# Side-chain replacements in a nanobody designed against a Maribacter methyltransferase

Target, a class I SAM-dependent methyltransferase from Maribacter (possibly a single domain): MFRFISFIKFYLTANNQHGIHSPFVYDYITKCLYQNKKLKLPISLKLVVKSITYFKYQSIFLVGDYKASEEVVEWHCPDISFIENNADVVLANISDLSNINLDFRNGSNDRMLLLDGIHKNKRNLESWKNLKSEHNVRVTIDMFYCGAVFFRKEQAKEHFKIRI

Starting nanobody (VHH): QVQLQESGGGLVQAGGSLRLSCAASGYTVSTFNMGWYRQAPGKEREFVAAILRSGILLYADSVKGRFTISRDNAKNTVYLQMNSLKPEDTAVYYCAAHNKRVSSAHYWGQGTQVTVSS

Structure prediction before any mutation:
């Protein structure tokens, strides 16, 4: 019930690429998120694999239950390093966000945090909203099932809802 | 040295079946993630199927339910059983192998041609 109602609200307010005026976000959407890799993977794994390729990420932190997906990510991204500190991309369920030690001051400017389950329940959605308000969070992309978070210092703080 | 040799390609009518084999040398197939890619003329190489070290099976959406990947450790060989073949399955099929402890990139075979006539 909660997720179904949340989906209806999301769908009515979400954009495709035509309403996006940020070159960074527009390029990510059109050149990465909308590219069909035709893979039978959970949406979070599809998104992270596509993002690793697009941004040319060299390291990933797989949090919690996502550690079991290491072989799948390795197969699709054979050059990736699996590390816990200063990874280029972090994949986690948002319910595990408090277990992530993010060092925003020493990380790559192009670092991405990909969070699964952001609309699963009221607690998760509240965690997503609180994360969007954090000072170091610059760009967020709500794709309903997952949210992408960027910390790019040169960008204005912007929040997008994108149909994928 | 890691070497992969594909075999079992050929010409088959639509609706038919083929079994591709990938014989490995220089390593034991159970210690690598193994899989198949294909490339049609004028197109990029695309993922088909994989069998990971742990036994996890991965398939592209276009082949699920029709193709089956398997491994025979005694023969050091990986197979791709292709059923209900369609003309759009026509491509060169490449065996791929990866172990992060050995290389940061896939090892590739030379490919075997599969042609599906209508």
């Amino acid at each position: 019930m909660f997720r179904f109602i949340s989906f209806i609200k999301f769908y009515l307010t979400a954009n495709n690429q035509h309403g996006i005026h940020s070159p960074f976000v527009y390029d990510y959407i059109t050149k990465c998120l909308y590219q069909n890799k035709k893979l039978k993977l959970p949406i979070s794994l599809k998104l992270v694999v596509k993002s690793i390729t697009y941004f040319k990420y060299q390291s990933i932190f797989l949090v919690g239950d996502y550690k079991a997906s290491e072989e799948v990510v390795e197969w699709h991204c054979p050059d990736i390093s699996f590390i816990e500190n200063n990874a280029d991309v972090v994949l986690a369920n948002i319910s595990d966000l408090s277990n992530i030690n993010l060092d925003f001051r020493n990380g790559s400017n192009d670092r991405m945090l990909l969070l699964d389950g952001i609309h699963k329940n009221k607690r998760n959605l509240e965690s997503w909203k609180n994360l969007k308000s954090e000072h170091n969070v610059r760009v967020t992309i709500d794709m309903f099932y997952c949210g992408a978070v960027f910390f790019r210092k040169e960008q204005a703080k912007e929040h997008f809802k994108i149909r994928i | 040295q890691v070497q992969l040799q594909e075999s079992g390609g050929g010409l088959v009518q639509a609706g038919g079946s083929l079994r591709l084999s990938c014989a490995a040398s220089g390593y034991t197939v159970s210690t690598f993630n193994m899989g198949w890619y294909r490339q049609a003329p004028g197109k990029e190489r695309e993922f088909v199927a994989a069998i990971l070290r742990s036994g996890i099976l991965l398939y592209a959406d276009s082949v699920k339910g029709r193709f089956t990947i398997s491994r025979d450790n005694a023969k050091n060989t990986v197979y791709l059983q292709m059923n209900s073949l369609k003309p759009e399955d026509t491509a060169v099929y490449y065996c791929a192998a990866h172990n992060k402890r050995v290389s940061s990139a896939h090892y590739w075979g030379q490919g075997t041609q599969v042609t599906v006539s209508s």

The target site comprised a helical stretch containing E71, V72, E74, W75 and H76, the following loop around P78 and D79, and a second loop from K38 to L41. In the starting design, all three nanobody CDRs and framework residues Y37 and F47 surrounded target W75. CDR2 faced target E71 and V72, and CDR3 ran from target E74 to I80.

All structures and outcomes were computed by a predictive model, and no binding was measured. Residues were numbered sequentially along each chain, without an antibody numbering scheme. Every replacement was made in the nanobody, and each variant was compared with its parent, the best design up to that point.

## Variant 1: S54G

S54G greatly reduced predicted binding. In the parent, this CDR2 serine hydrogen-bonded to target E71 through both its backbone and its side chain. Glycine has no hydroxyl and makes a loop more flexible, either of which could explain why the variant had no reliable placement on the target. S54 was retained.

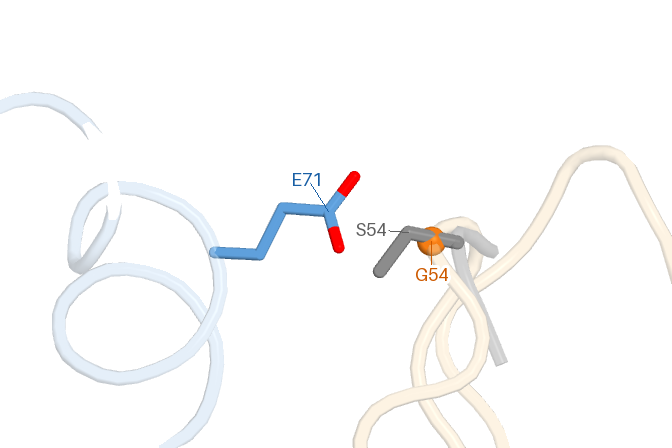
S54G beside target E71, with the old side chain in gray, the new one in orange and target residues in blue. These views use one predicted model apiece and draw its polar contacts as dashes; the text follows the consensus of the predictions, so the two can differ.

## Variant 2: L52F

Predicted binding was reduced by L52F. The CDR2 leucine had rested against target E71, V72 and W75, whereas the phenylalanine variant gave an uncertain complex. A larger, rigid ring may have fitted this space less well than a branched aliphatic chain, and the leucine stayed.

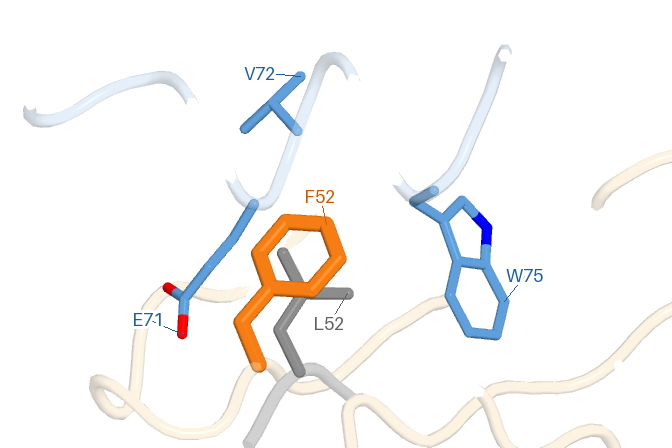
L52F with target E71, V72 and W75.

## Variant 3: H98Y

H98Y, in CDR3, caused a large reduction in predicted binding. The histidine had lain against target E74, W75 and P78, forming hydrogen bonds to E74 and the P78 backbone. No dependable binding mode emerged with tyrosine, suggesting that this parent did not accommodate the longer side chain. The replacement was not carried forward.

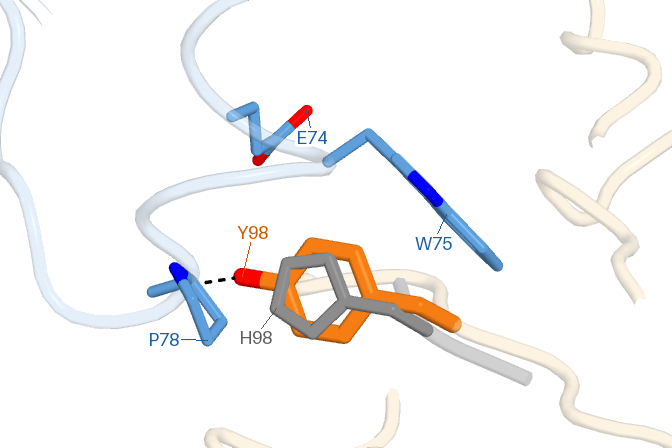
H98Y with target E74, W75 and P78.

## Variant 4: A50L + R53T

With A50L + R53T, predicted binding was sharply reduced. In the parent's CDR2, A50 touched target W75 and R53 formed salt bridges with target E71 and E74. The variant could not be placed with confidence. Added bulk beside the tryptophan and loss of positive charge were both plausible causes, and neither replacement was kept.

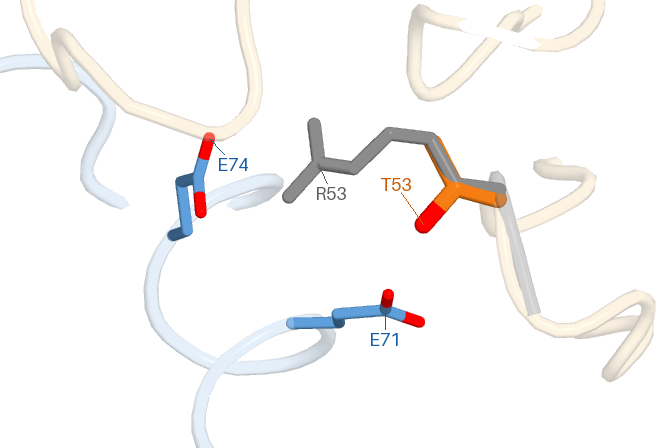
R53T with target E71 and E74, the variant overlaid on the parent's pose.

## Variant 5: K100R

K100R improved predicted binding. The CDR3 lysine had contacted target E74 and hydrogen-bonded to the backbone of target I80. Arginine kept the E74 contact, including a hydrogen bond from its own backbone, and exchanged the I80 bond for a salt bridge with target E70 and contact with target F82. Elsewhere, nanobody D61 lost its side-on contact with target K40.

The broad guanidinium group probably suited a surface offering both carboxylates and an aromatic ring. This variant became the parent.

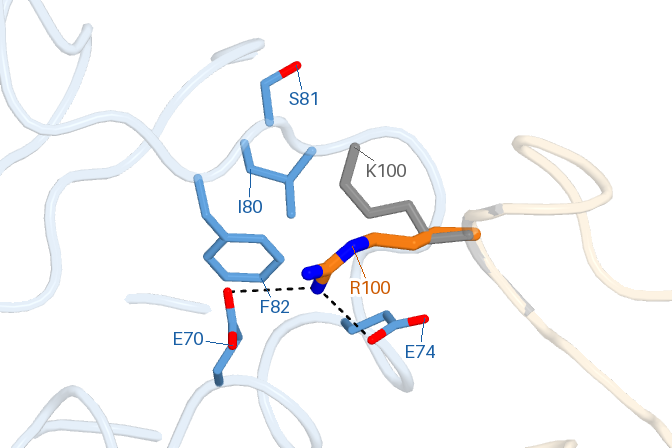
K100R with target E70, E74, I80, S81 and F82.

## Variant 6: L58F

Predicted binding was strongly reduced with L58F. The CDR2 leucine had made a hydrophobic contact with target V72, and the variant had no well-defined pose. Phenylalanine is also hydrophobic, so its size or shape was the likelier problem. The parent was kept.

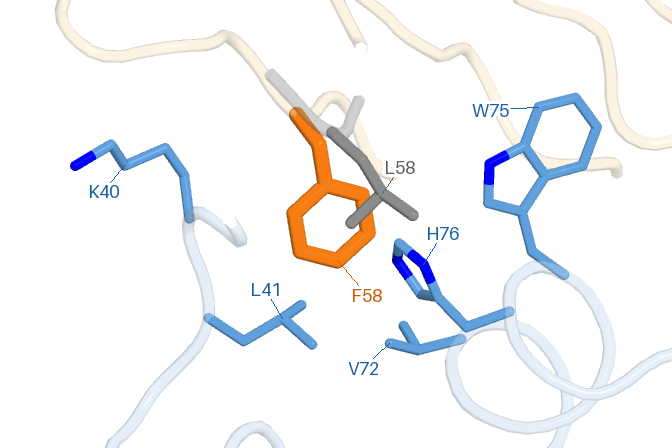
L58F with target K40, L41, V72, W75 and H76.

## Variant 7: R53K

R53K markedly reduced predicted binding. Arginine had paired with target E71 and E74, but the lysine variant found no reliable position despite carrying the same charge. This suggested that arginine's reach or hydrogen-bonding geometry mattered in addition to charge. R53 remained.

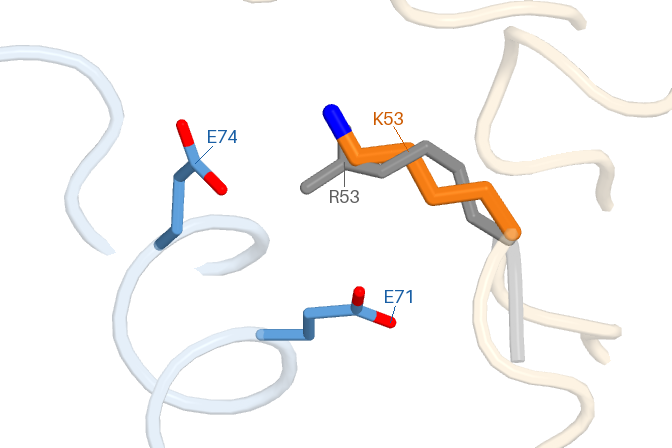
R53K with target E71 and E74.

## Variant 8: L58Q + R100G

The pair L58Q + R100G reduced predicted binding by a wide margin. It put a polar amide in place of the leucine beside target V72 and removed the CDR3 side chain that reached target E70, E74 and F82. The resulting complex was uncertain. Either loss could have been responsible, and both replacements were discarded.

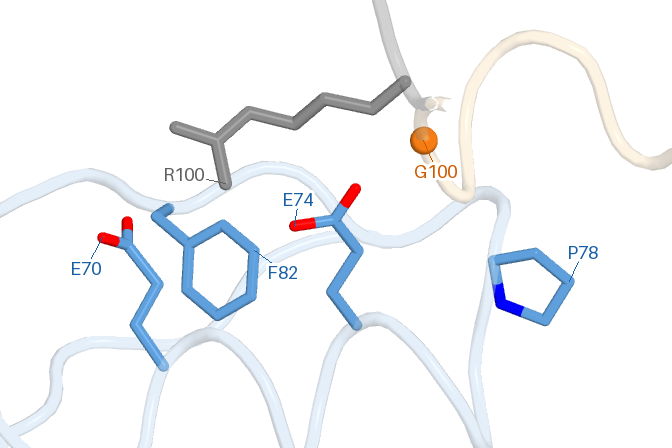
R100G with target E70, E74, P78 and F82, the variant superimposed on the parent's pose.

## Variant 9: N33E + S104N

A large reduction in predicted binding followed N33E + S104N. In the parent, N33 of CDR1 lay against target W75, while S104 of CDR3 now only grazed target P78 and D79. No trustworthy pose was obtained for the variant. A new glutamate near target E71 and E74 may have been repelled, although its effect could not be separated from that of S104N. The parent stood.

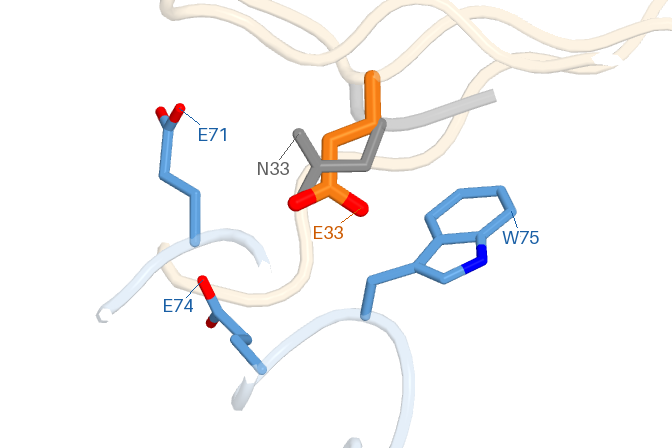
N33E with target E71, E74 and W75.

## Variant 10: S104R

Predicted binding was improved by S104R. Where serine had made only marginal contact with target P78 and D79, arginine lay along D79 and formed a salt bridge with it. A long, positive side chain apparently made use of an acidic residue that serine had left largely unengaged. R104 joined R100 in the new parent.

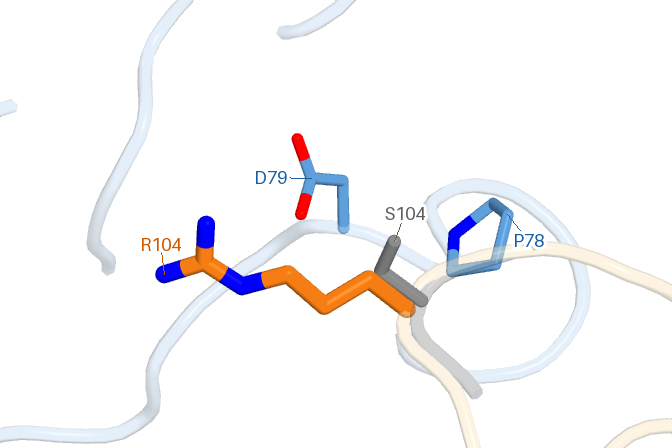
S104R with target P78 and D79.

## Variant 11: R104L

R104L substantially reduced predicted binding. Leucine still touched target D79 but could not form the salt bridge. This supported the inference that the position benefited from a charged, hydrogen-bonding group and that contact alone was insufficient. The arginine was retained.

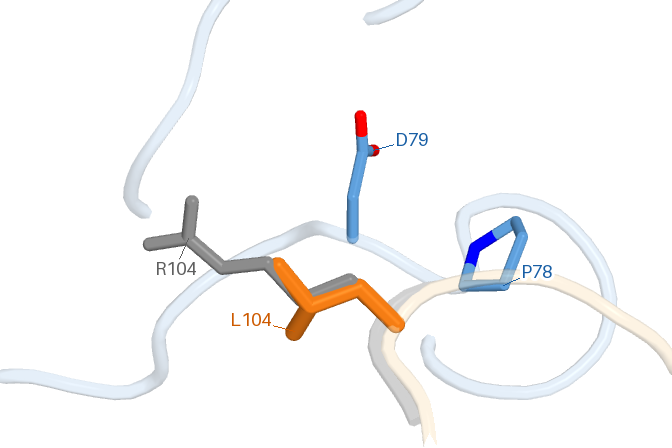
R104L with target P78 and D79.

## Variant 12: N33S + M34A

Together, N33S + M34A in CDR1 improved predicted binding. Serine touched target W75 as asparagine had, and position 34 stayed at the fringe of that residue, so the contacts did not explain the gain. Smaller side chains may have let the loop settle more favorably, but neither replacement was tested alone. Both were carried forward.

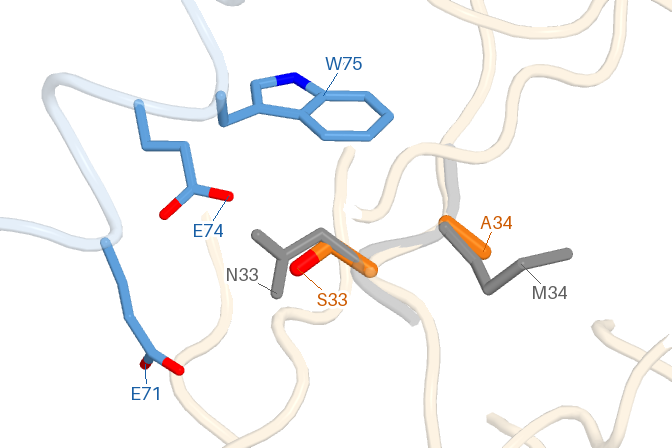
N33S + M34A with target E71, E74 and W75.

## Variant 13: I56L + H106F

Predicted binding was heavily reduced by I56L + H106F. Position 56 in CDR2 had little target contact before or after. In CDR3, F106 kept the histidine's contacts with target W75 and P78 but could not reproduce its hydrogen bond to the W75 backbone. Nanobody A96 lost contact with W75, and R100 and R104 lost their salt bridges to target E70 and D79, although R100 gained a bond to the target I80 backbone.

The histidine's hydrogen bond may have helped to position CDR3, but a contribution from I56L could not be excluded. Neither was adopted.

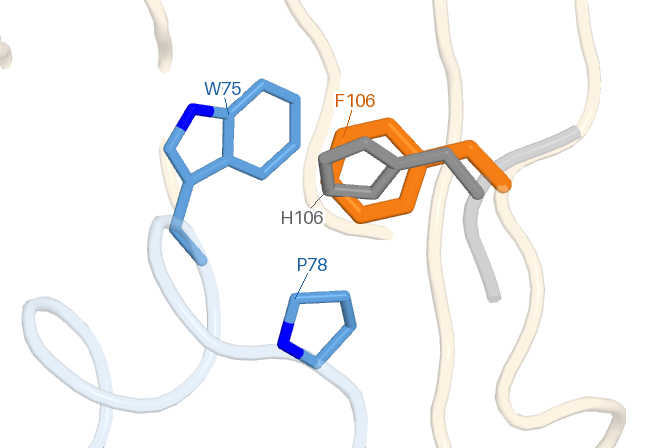
H106F with target W75 and P78.

## Variant 14: L58G

L58G reduced predicted binding. Glycine made no consistent target contact where leucine had met V72. Nanobody Y37 gained a hydrogen bond to target W75, but the salt bridges from R53 to target E71 and from R100 to target E70 disappeared. Considered with L58F, this suggested a preference for a medium-sized hydrophobic side chain, and L58 was kept.

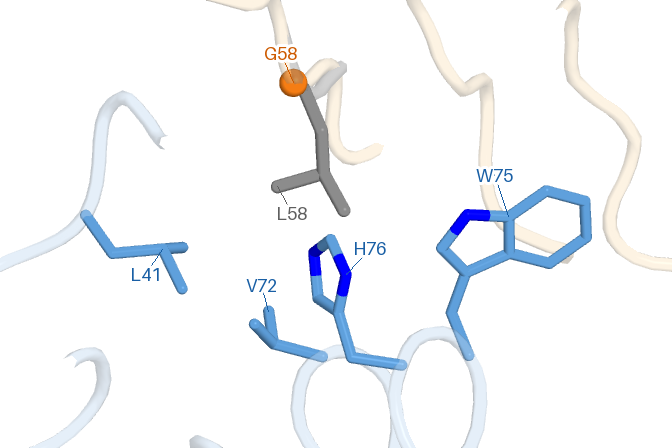
L58G with target L41, V72, W75 and H76.

## Variant 15: S33T + R53L

For S33T + R53L, predicted binding was greatly reduced. Threonine preserved the contact with target W75, whereas L53 offered only a backbone hydrogen bond to target E71 in place of the salt bridges to E71 and E74. Nanobody R100 lost its pairing with target E70 and bonded to the backbone of target P78 and I80.

The result was consistent with the other replacements of R53, though S33T may also have contributed. The parent was retained.

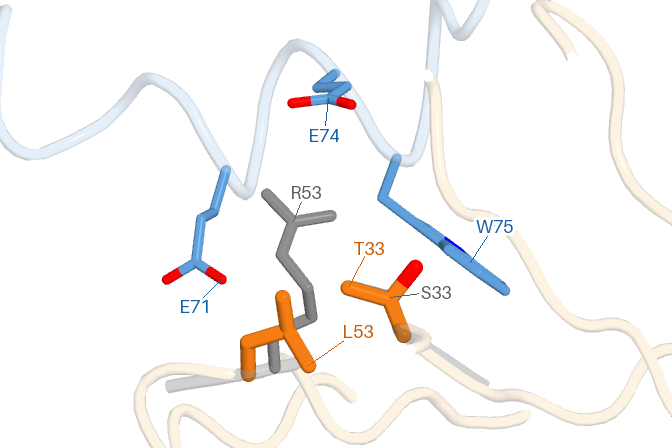
S33T + R53L with target E71, E74 and W75.

## Variant 16: A50L

On its own, A50L reduced predicted binding. Leucine touched target W75 as alanine had, but framework F47 lost its contacts with target L39, W75 and H76. New polar links from nanobody Y37, D61 and R100 to target W75, K40 and I80, respectively, apparently did not compensate. The extra bulk probably shifted the tryptophan region away from F47, and alanine was kept.

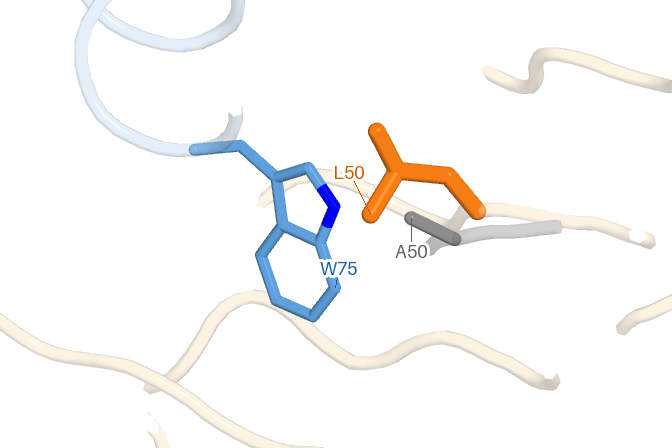
A50L with target W75.

## Variant 17: H98Y

In the current parent, H98Y improved predicted binding. Here the histidine touched target E74, W75 and P78 without the hydrogen bonds it had made at the start. Tyrosine kept those contacts and bonded to the P78 backbone. Nanobody Y37 gained a hydrogen bond to W75, and R53 exchanged its E71 salt bridge for a backbone hydrogen bond. R100 bonded to the target I80 backbone while losing its E70 salt bridge and its packing against E74.

The same replacement had been strongly unfavorable in variant 3. The intervening replacements at positions 33, 34, 100 and 104 may have made room for tyrosine or lessened the histidine's role, but their contributions were not separated. Y98 was adopted.

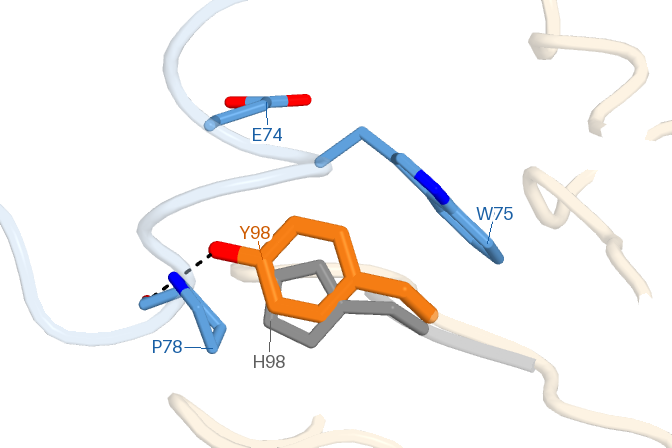
H98Y with target E74, W75 and P78.

## Final design

Variant 17 was the best design overall and carried N33S + M34A + H98Y + K100R + S104R. Its predicted binding was greatly improved over the starting design, and its interface was modelled with confidence.

Final sequence: QVQLQESGGGLVQAGGSLRLSCAASGYTVSTFSAGWYRQAPGKEREFVAAILRSGILLYADSVKGRFTISRDNAKNTVYLQMNSLKPEDTAVYYCAAYNRRVSRAHYWGQGTQVTVSS

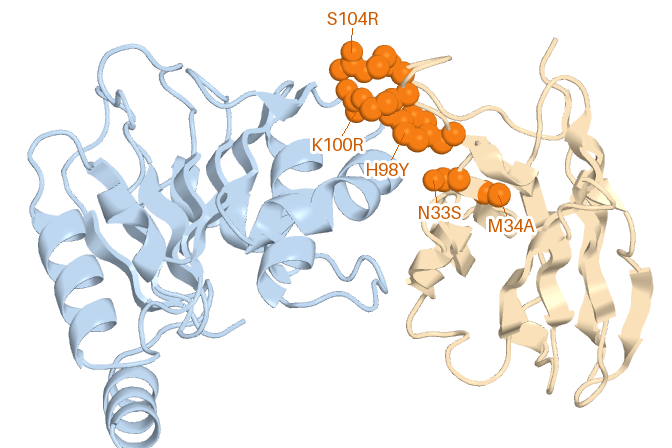
The final complex, with the target in pale blue, the nanobody in pale orange and the side chains that differ from the start as orange spheres.

## What the predictions favor at this site

Target W75 was the center of the interface, surrounded by nanobody S33, Y37, F47, A50, L52, A96, Y98 and H106. The predictions favored a close fit around it, with alanine at position 50 and leucine at positions 52 and 58, both leucines also meeting target V72. Framework F47 covered target L39 and H76, while nanobody Y59, D61 and K64 extended the interface to target K38 and K40.

Around the acidic rim, the predictions favored arginine at nanobody positions 53, 100 and 104, with lysine a poorer choice at the first two. Individual salt bridges shifted between designs, so reach and hydrogen bonding probably mattered alongside charge. In the final complex, R53 bonded to target E71 through its backbone, R100 paired with E74 and reached I80 and F82, and R104 hydrogen-bonded to the D79 backbone and S81. Side chains able to donate hydrogen bonds were also favored, namely S54 toward target E71 and, less certainly, H106 toward the W75 backbone. Tyrosine was preferred at position 98 only with the later CDR1 and CDR3 replacements in place.

The predictions argued against extra bulk at nanobody positions 50, 52 and 58, glycine at 54 or 58, and loss of any of the three arginines. More tentatively, they also disfavored an acidic residue at position 33, near the target's glutamates.